# Fitting a minibinder to a Streptomyces crystallin-domain protein

A tryptophan near the end of the target chain offers its broad ring to two helices of a 69-residue minibinder. The target is a beta/gamma crystallin domain-containing protein from Streptomyces.

Target sequence: MKTRSTSRNIFRFVGVTAAAVVATLATSLPASAAVDRTDCGNRNDILKLETNTGNLCFANPGVADVAIYGVNVVRPNNYTVTIGYQYAIGSEVLWVTRHPGENWEAPMHKITRIVIWG

Starting binder: ESQISDEEFDRFVEAFRRMMKRAAKKAGSKKSRKKTRRKFADMFEKLIPRALESGGLDSALEEAFQLLA

Modelled complex:
């Protein structure tokens, strides 16, 4: 593939000294860096989701594809997080960012994605 | 409006995380790195509508790069 995009030239070209090298953002990274689900215990330093069926906790920077229903509170604690969620059954996915300590009390149908930035 | 695939979205997130990590590494102080992280997360949220459009991933990443340069 020949490309005239200047932004692609900035990211890194592999193995070609006389012509533009196509470097993809995915070649040096795994398909996903996974957020870890962990026991909440008495911890107040990691992402906590309060749901109708109990609390769920998540640690470490990365992305998680999830299906967490009946969420009422998102507690970022020490993380900056971005959450993809559906407000109601059949709704589009909406996105919200919460910074450390910014508890979000908002009943929602389902969380579909978690991004922990650190 | 059709959604992009989960795989395409994950690639967008990982590209954005890479940009954030480079910027945070240059910042030097803990306070500066936290501010950089907050800035990137807020910018990511603003760019999601663009990234979800068909063919919009490259445009969203280019805009992010220019705003952070």
């Amino acid at each position: 593939m020949k490309t005239r995009s200047t932004s692609r030239n900035i990211f890194r070209f592999v193995g070609v000294t006389a012509a533009a090298v196509v470097a993809t953002l995915a070649t040096s990274l795994p398909a996903s860096a996974a957020v870890d689900r962990t026991d909440c215990g008495n911890r107040n330093d990691i992402l906590k989701l309060e749901t109708n069926t109990g609390n769920l906790c998540f640690a470490n920077p990365g992305v998680a594809d999830v299906a967490i229903y009946g969420v009422n509170v998102v507690r970022p604690n020490n993380y900056t997080v971005t959450i993809g969620y559906q407000y109601a059954i059949g709704s589009e996915v909406l996105w919200v960012t919460r910074h450390p300590g910014e508890n979000w009390e908002a009943p929602m149908h389902k969380i579909t994605r978690i991004v922990i930035w650190g | 409006e059709s959604q992009i695939s989960d795989e395409e979205f994950d690639r967008f997130v990982e590209a954005f995380r890479r940009m954030m990590k480079r910027a945070a590494k240059k910042a030097g102080s803990k306070k500066s790195r936290k501010k950089t992280r907050r800035k990137f997360a807020d910018m990511f949220e603003k760019l999601i509508p663009r990234a979800l459009e068909s063919g919009g991933l490259d445009s969203a990443l280019e805009e992010a790069f220019q705003l952070l340069a």

All structures and binding effects described here are computed predictions, not measurements. Each design is compared with the template, the best design so far, and its substitutions, always in the binder, carry forward only if it becomes the new template.

## Isoleucine in place of Phe9, leucine in place of Phe44

Can aliphatic side chains replace Phe9, which rests on target Trp95 and Arg113, and Phe44, which meets target Thr82 and Trp117? The pair is predicted to be damaging. No reliable pose emerges, and this design alone cannot separate the two effects.

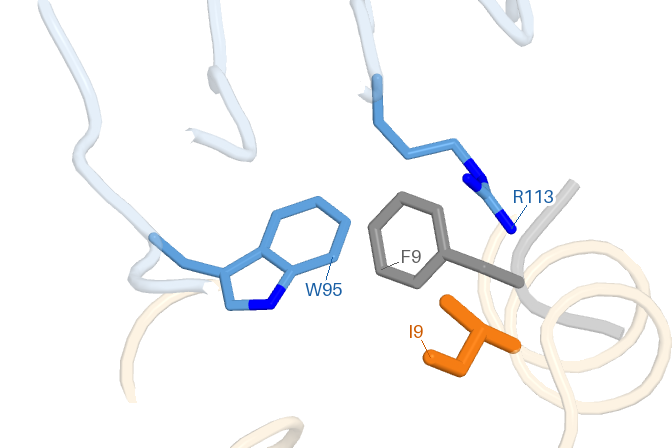
Isoleucine (orange) in place of Phe9 (gray), with target Trp95 and Arg113 (blue). Throughout, dashed lines are the polar contacts of just the one model drawn; the discussion ignores those that don't recur across predictions.

## Tyrosine in place of Glu45, valine in place of Ile48

Both original residues touch target Trp95, and Glu45 also contacts target Val96 and hydrogen-bonds to the side chain and backbone of Thr97. What does replacing them do? The design is far less likely to bind, by the model. Its placement is uncertain, but lost hydrogen bonds are a plausible cause.

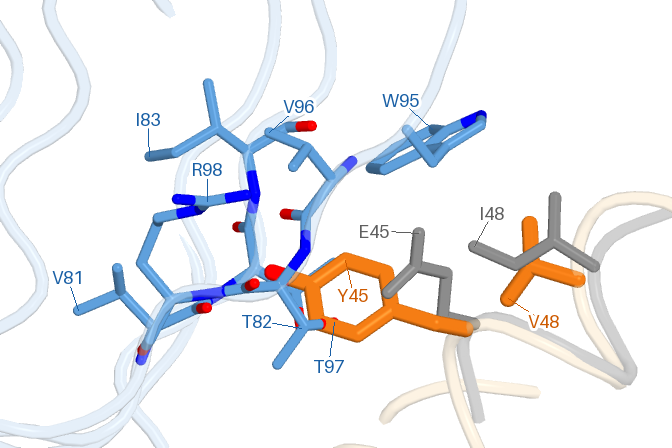
Tyr45 and Val48 overlaid on the template pose, with target Trp95, Val96 and Thr97.

## Alanine in place of Glu14

Does Glu14 matter where it grazes target Ala31, Ser32 and Ala33? Alanine is predicted to be tolerated, and the template stays. Ala14 sits against target Ser32, while binder Phe9 and Arg17 add contacts with target Val115 and Pro61, respectively. The acid appears dispensable.

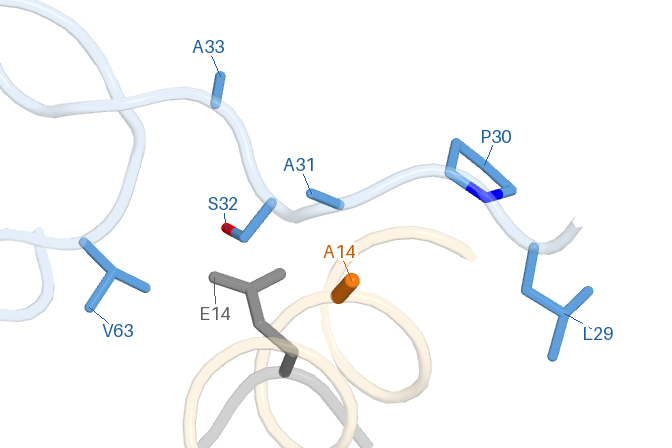
Alanine in place of Glu14, with target Ala31, Ser32 and Ala33.

## Isoleucine in place of Phe9

What if only Phe9 changes, beside target Trp95 and Arg113? This substitution is predicted to be advantageous and enters the template. Ile9 keeps both partners, and the binder shifts so that its Phe44 also reaches target Trp95. The smaller side chain may let the helices settle better, which points to Leu44 as the liability in the first design.

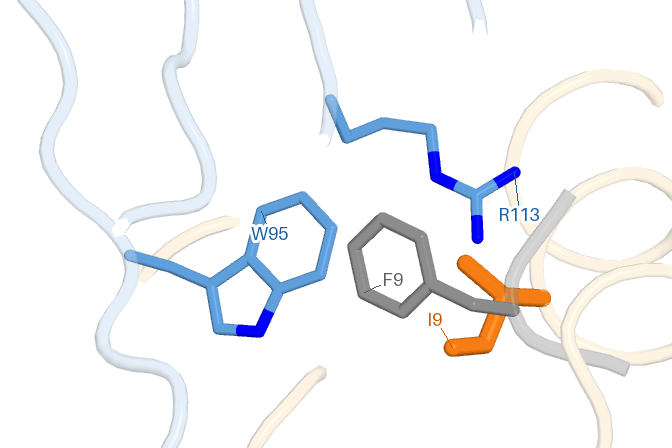
Isoleucine in place of Phe9, with target Trp95 and Arg113.

## Phenylalanine in place of Arg17, aspartate in place of Arg38

Arg17 lies against target Gly62 and Trp117, and Arg38 against target His99. How do a ring and an acid compare? The design is more likely to bind, by the model, and becomes the template.

Both positions keep their partners. Phe17 adds target Ser32, Val63 and Val115, and Asp38 hydrogen-bonds to target Thr80. As the pose moves, binder Glu14 meets target Ala31 and binder Val13 leaves target Val115. Broader nonpolar packing, the new hydrogen bond or both could explain the gain.

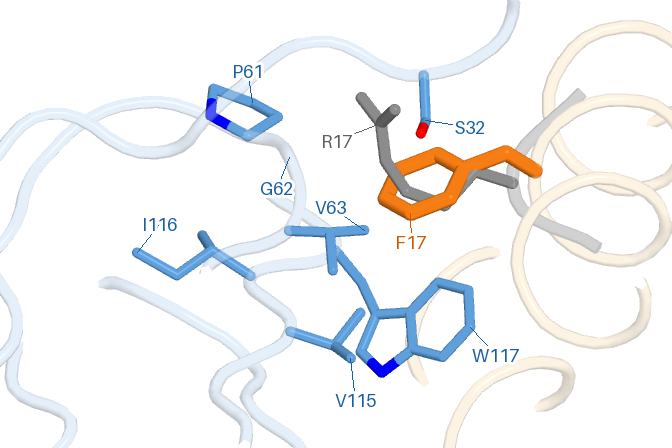
Phenylalanine in place of Arg17, with target Ser32, Gly62, Val63, Val115 and Trp117.

## Tyrosine in place of both Glu1 and Gln3

What do rings do at the binder's tip, where Glu1 brushes target Val93 and Gln3 brushes target Thr3? They are predicted to be damaging. Neither tyrosine finds a lasting partner, and contacts are gained elsewhere, so the interface does not readily explain the decline.

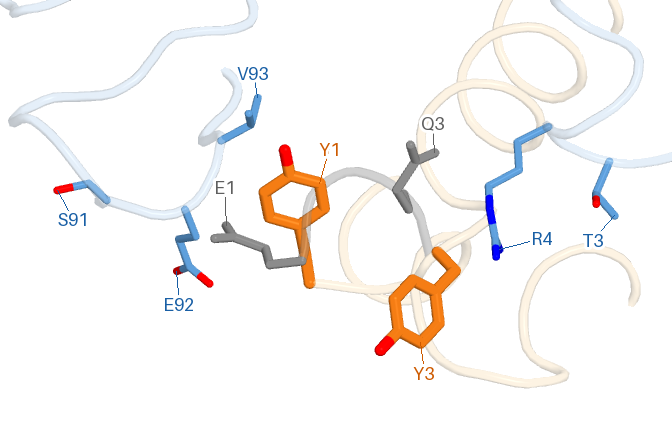
Tyrosines in place of Glu1 and Gln3, with target Thr3 and Val93.

## Serine in place of Asp10, methionine in place of Phe17

Asp10 forms a salt bridge with target Arg113, while Phe17 covers target Ser32, Gly62, Val63, Val115 and Trp117. How do their replacements fare? The design is much less likely to bind, by the model. In a shifted pose, Ser10 hydrogen-bonds to target Asp65 and Arg113, but Met17 retains only target Gly62 and Trp117. Losing the charge pair, the ring's coverage or both may be responsible.

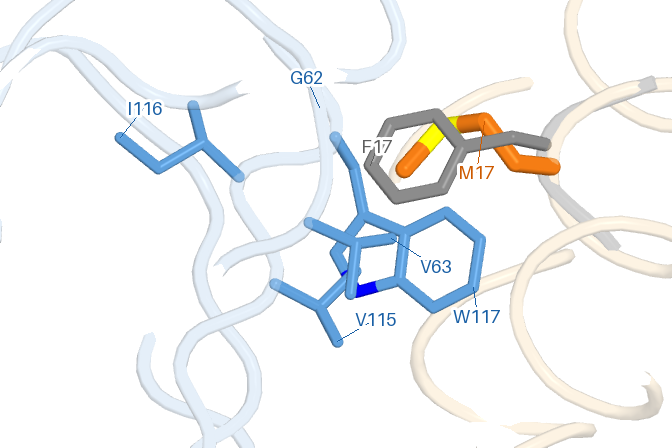
Methionine in place of Phe17, the template overlaid on the new pose, with target Gly62, Val115 and Trp117.

## Methionine in place of Glu7, valine in place of Phe40

Can changing two residues with no stable target contact make a difference? The pair is predicted to be advantageous and joins the template. Val40 now touches target Trp117, while Met7 stays off the interface. Added packing is a plausible reason, though neither substitution is tested alone.

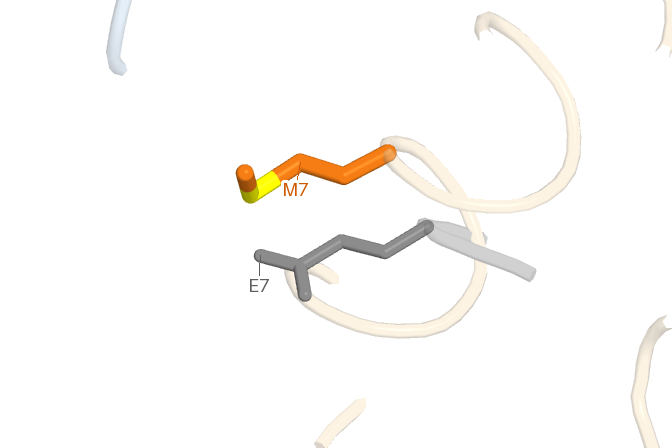
Methionine in place of Glu7, with no target residue near enough to draw.

## Serine in place of Asp6, glutamine in place of Ala69

Asp6 makes a salt bridge with target Arg113, and Ala69 has no lasting partner. What follows when both become neutral and polar? The design is more likely to bind, by the model, and takes over as template. Ser6 hydrogen-bonds to target Arg113, and Gln69 remains unengaged. Serine may ease repulsion from target Asp65, which is near Asp6 in the starting design, but glutamine could also contribute.

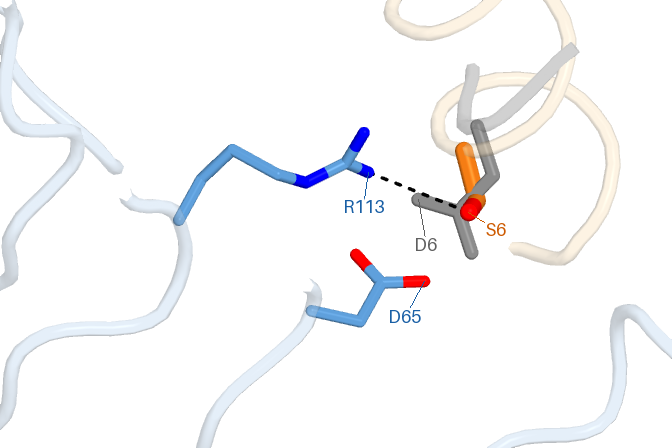
Serine in place of Asp6, with target Asp65 and Arg113.

## Glutamate in place of Lys21, arginine in place of Gln66

Lys21 hydrogen-bonds to the backbone of target Ala31, while Gln66 is off the interface. What does redistributing charge do? It is predicted to be severely damaging. Neither new residue engages the target, the pose shifts, and binder Arg37 loses its hydrogen bonds to target Thr80 and Gly118. Glutamate cannot donate lysine's hydrogen bond, which may start the disruption.

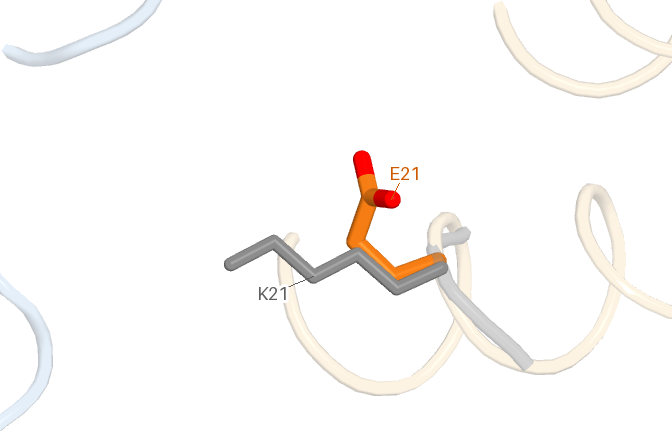
Glutamate in place of Lys21, the template overlaid on the new pose, with no target residue in range.

## Glutamate in place of Lys31

Does charge reversal matter at Lys31, which has no regular target partner? It is predicted to be tolerated, leaving the template unchanged. Glu31 also stays clear of the target, probably explaining the indifference, although binder Arg18 gains a hydrogen bond to the backbone of target Leu29.

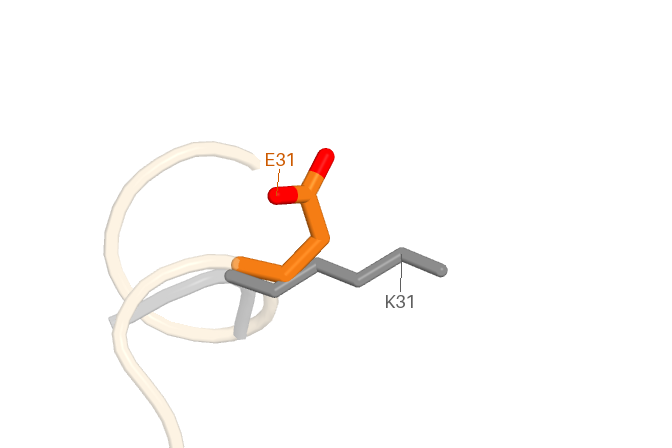
Glutamate in place of Lys31, with no target residue in range.

## Tyrosine in place of both Phe17 and Ile48

Do tyrosines suit the sites where Phe17 meets target Ser32, Gly62, Val115 and Trp117, and Ile48 meets target Trp95? By the model, this design is far less likely to bind. Without a dependable pose, a buried hydroxyl at 17 or crowding at 48 remains conjecture.

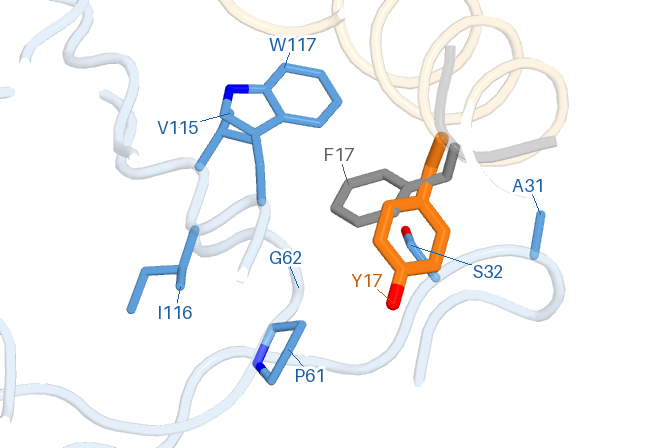
Tyrosine in place of Phe17, overlaid on the template pose, with target Ser32, Gly62, Val115 and Trp117.

## Glycine in place of Val40, threonine in place of Glu45

What comes of shortening Val40, against target Trp117, and Glu45, across target Trp95, Val96 and Thr97? The pair is predicted to be highly damaging. Gly40 loses its contact. Thr45 keeps target Trp95 and the side-chain hydrogen bond to Thr97, but not the backbone one, and binder Arg37 loses its bond to target Thr80. Reduced reach and glycine's tendency to loosen helices may both matter.

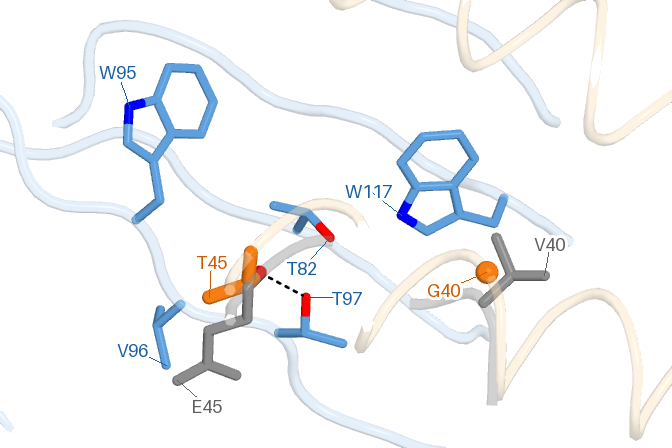
Gly40 and Thr45 replacing valine and glutamate, with target Trp95, Val96, Thr97 and Trp117.

## Valine in place of Ile9, leucine in place of Phe44

Ile9 touches target Trp95 and Arg113, and Phe44 spans target Thr82, Trp95 and Trp117. Will smaller hydrophobic residues serve? The design is much less likely to bind, by the model, and cannot be placed reliably. A second setback with Leu44 suggests the ring matters, though Val9 may share the blame.

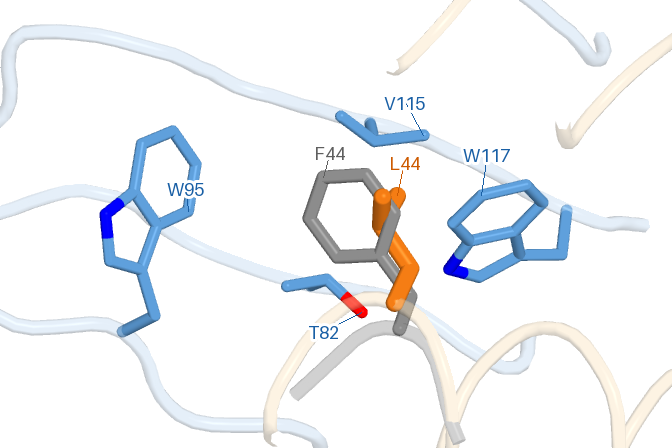
Leucine in place of Phe44, overlaid on the template pose, with target Thr82, Trp95 and Trp117.

## Aspartate in place of Met20, tryptophan in place of Phe44

Both original residues lean on target Trp117, with Phe44 also against target Thr82 and Trp95. How do an acid and a larger ring fit? They are predicted to be very damaging. No trustworthy pose results, but burying a charge or overfilling the space between the target's tryptophans could be costly.

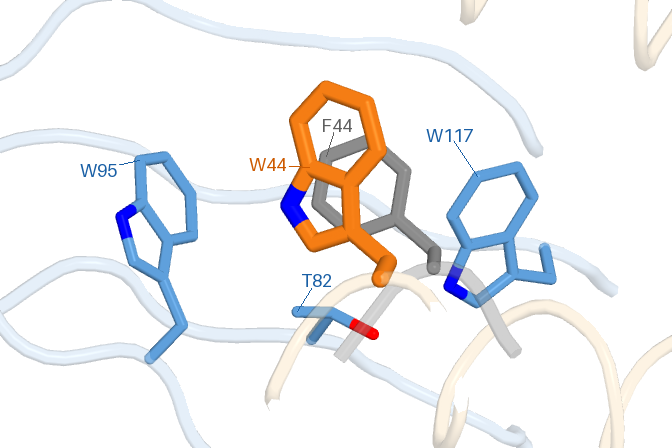
Tryptophan in place of Phe44, overlaid on the template pose, with target Thr82, Trp95 and Trp117.

## Asparagine in place of Gln3, aspartate in place of Glu45

Gln3 has no steady partner, whereas Glu45 lies along target Trp95 to Thr97. Does removing one methylene from each matter? The model makes this design far less likely to bind. Asp45 touches target Thr97 without hydrogen bonding. The pose shifts, separating binder Ile9 from target Arg113 and breaking binder Ala41's backbone bond to target Thr97. Glutamate's length seems to matter beyond its charge.

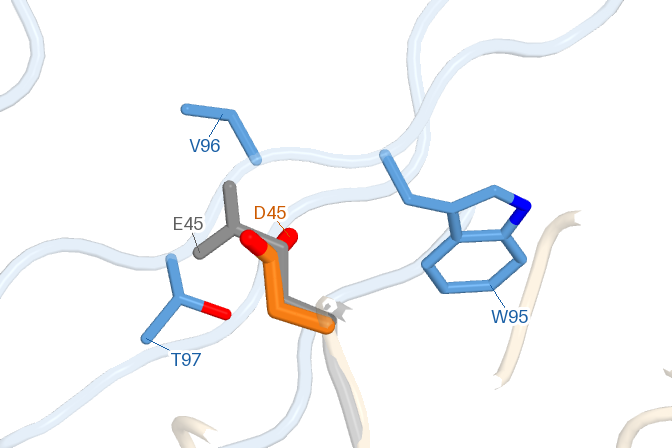
Aspartate in place of Glu45, the template overlaid on the new pose, with target Trp95, Val96 and Thr97.

## Glutamine in place of Leu52

Can Leu52, which only skims target Trp95, turn polar? The substitution is predicted to be damaging. Gln52 grazes target Val93 and Trp95, while binder Glu45 loses contact with that tryptophan. Leucine may support the neighbouring packing indirectly.

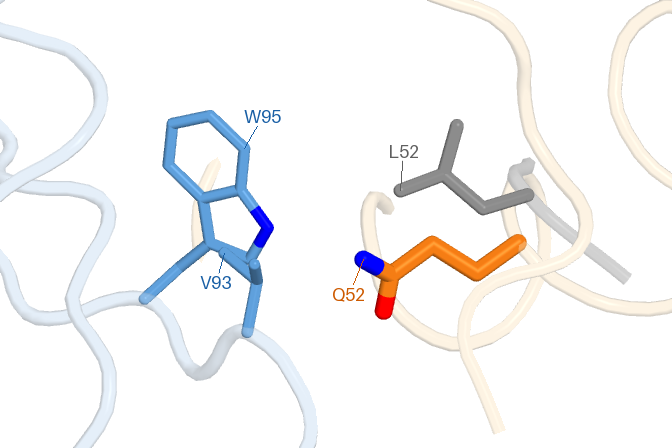
Glutamine in place of Leu52, the template overlaid on the new pose, with target Val93 and Trp95.

## What this target wants from a binder

The best design carries Ser6, Met7, Ile9, Phe17, Asp38, Val40 and Gln69. By the model, it is far more likely to bind than the starting binder, and its interface is confidently predicted.

Final binder: ESQISSMEIDRFVEAFFRMMKRAAKKAGSKKSRKKTRDKVADMFEKLIPRALESGGLDSALEEAFQLLQ

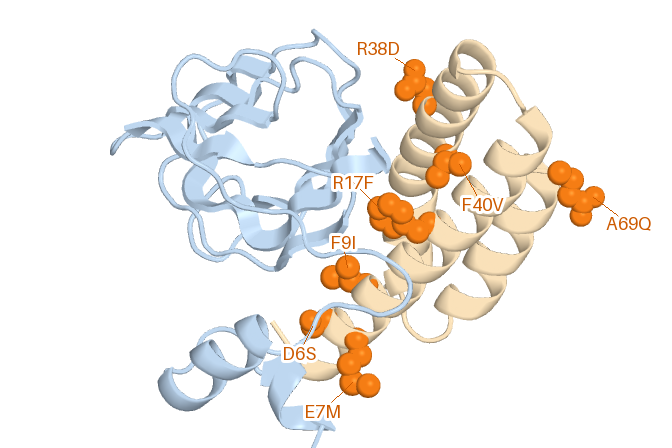
The final complex, with the target pale blue, the binder pale orange and substituted side chains as orange spheres.

The predictions favor nonpolar cover for two target tryptophans. Binder Phe16, Phe17, Met20, Val40 and Ala41 surround Trp117, binder Ile9 and Ile48 meet Trp95, and binder Phe44 bridges both. Among the residues tried, isoleucine is preferred at 9 and phenylalanine at 17 and 44.

Around this core, they favor polar side chains that reach their partners: binder Glu45 to target Thr97, Ser6 and Asp10 to target Arg113, Lys21 to the backbone of target Ala31, Arg37 and Asp38 to target Thr80, and Asp42 to target His99.

Binder positions 14 and 31 appear permissive. The predictions discourage shortening Glu45, resizing Phe44, reversing the charge of Lys21 or adding polarity at 17, 20, 48 and 52, although all but the last of these warnings rest on paired substitutions.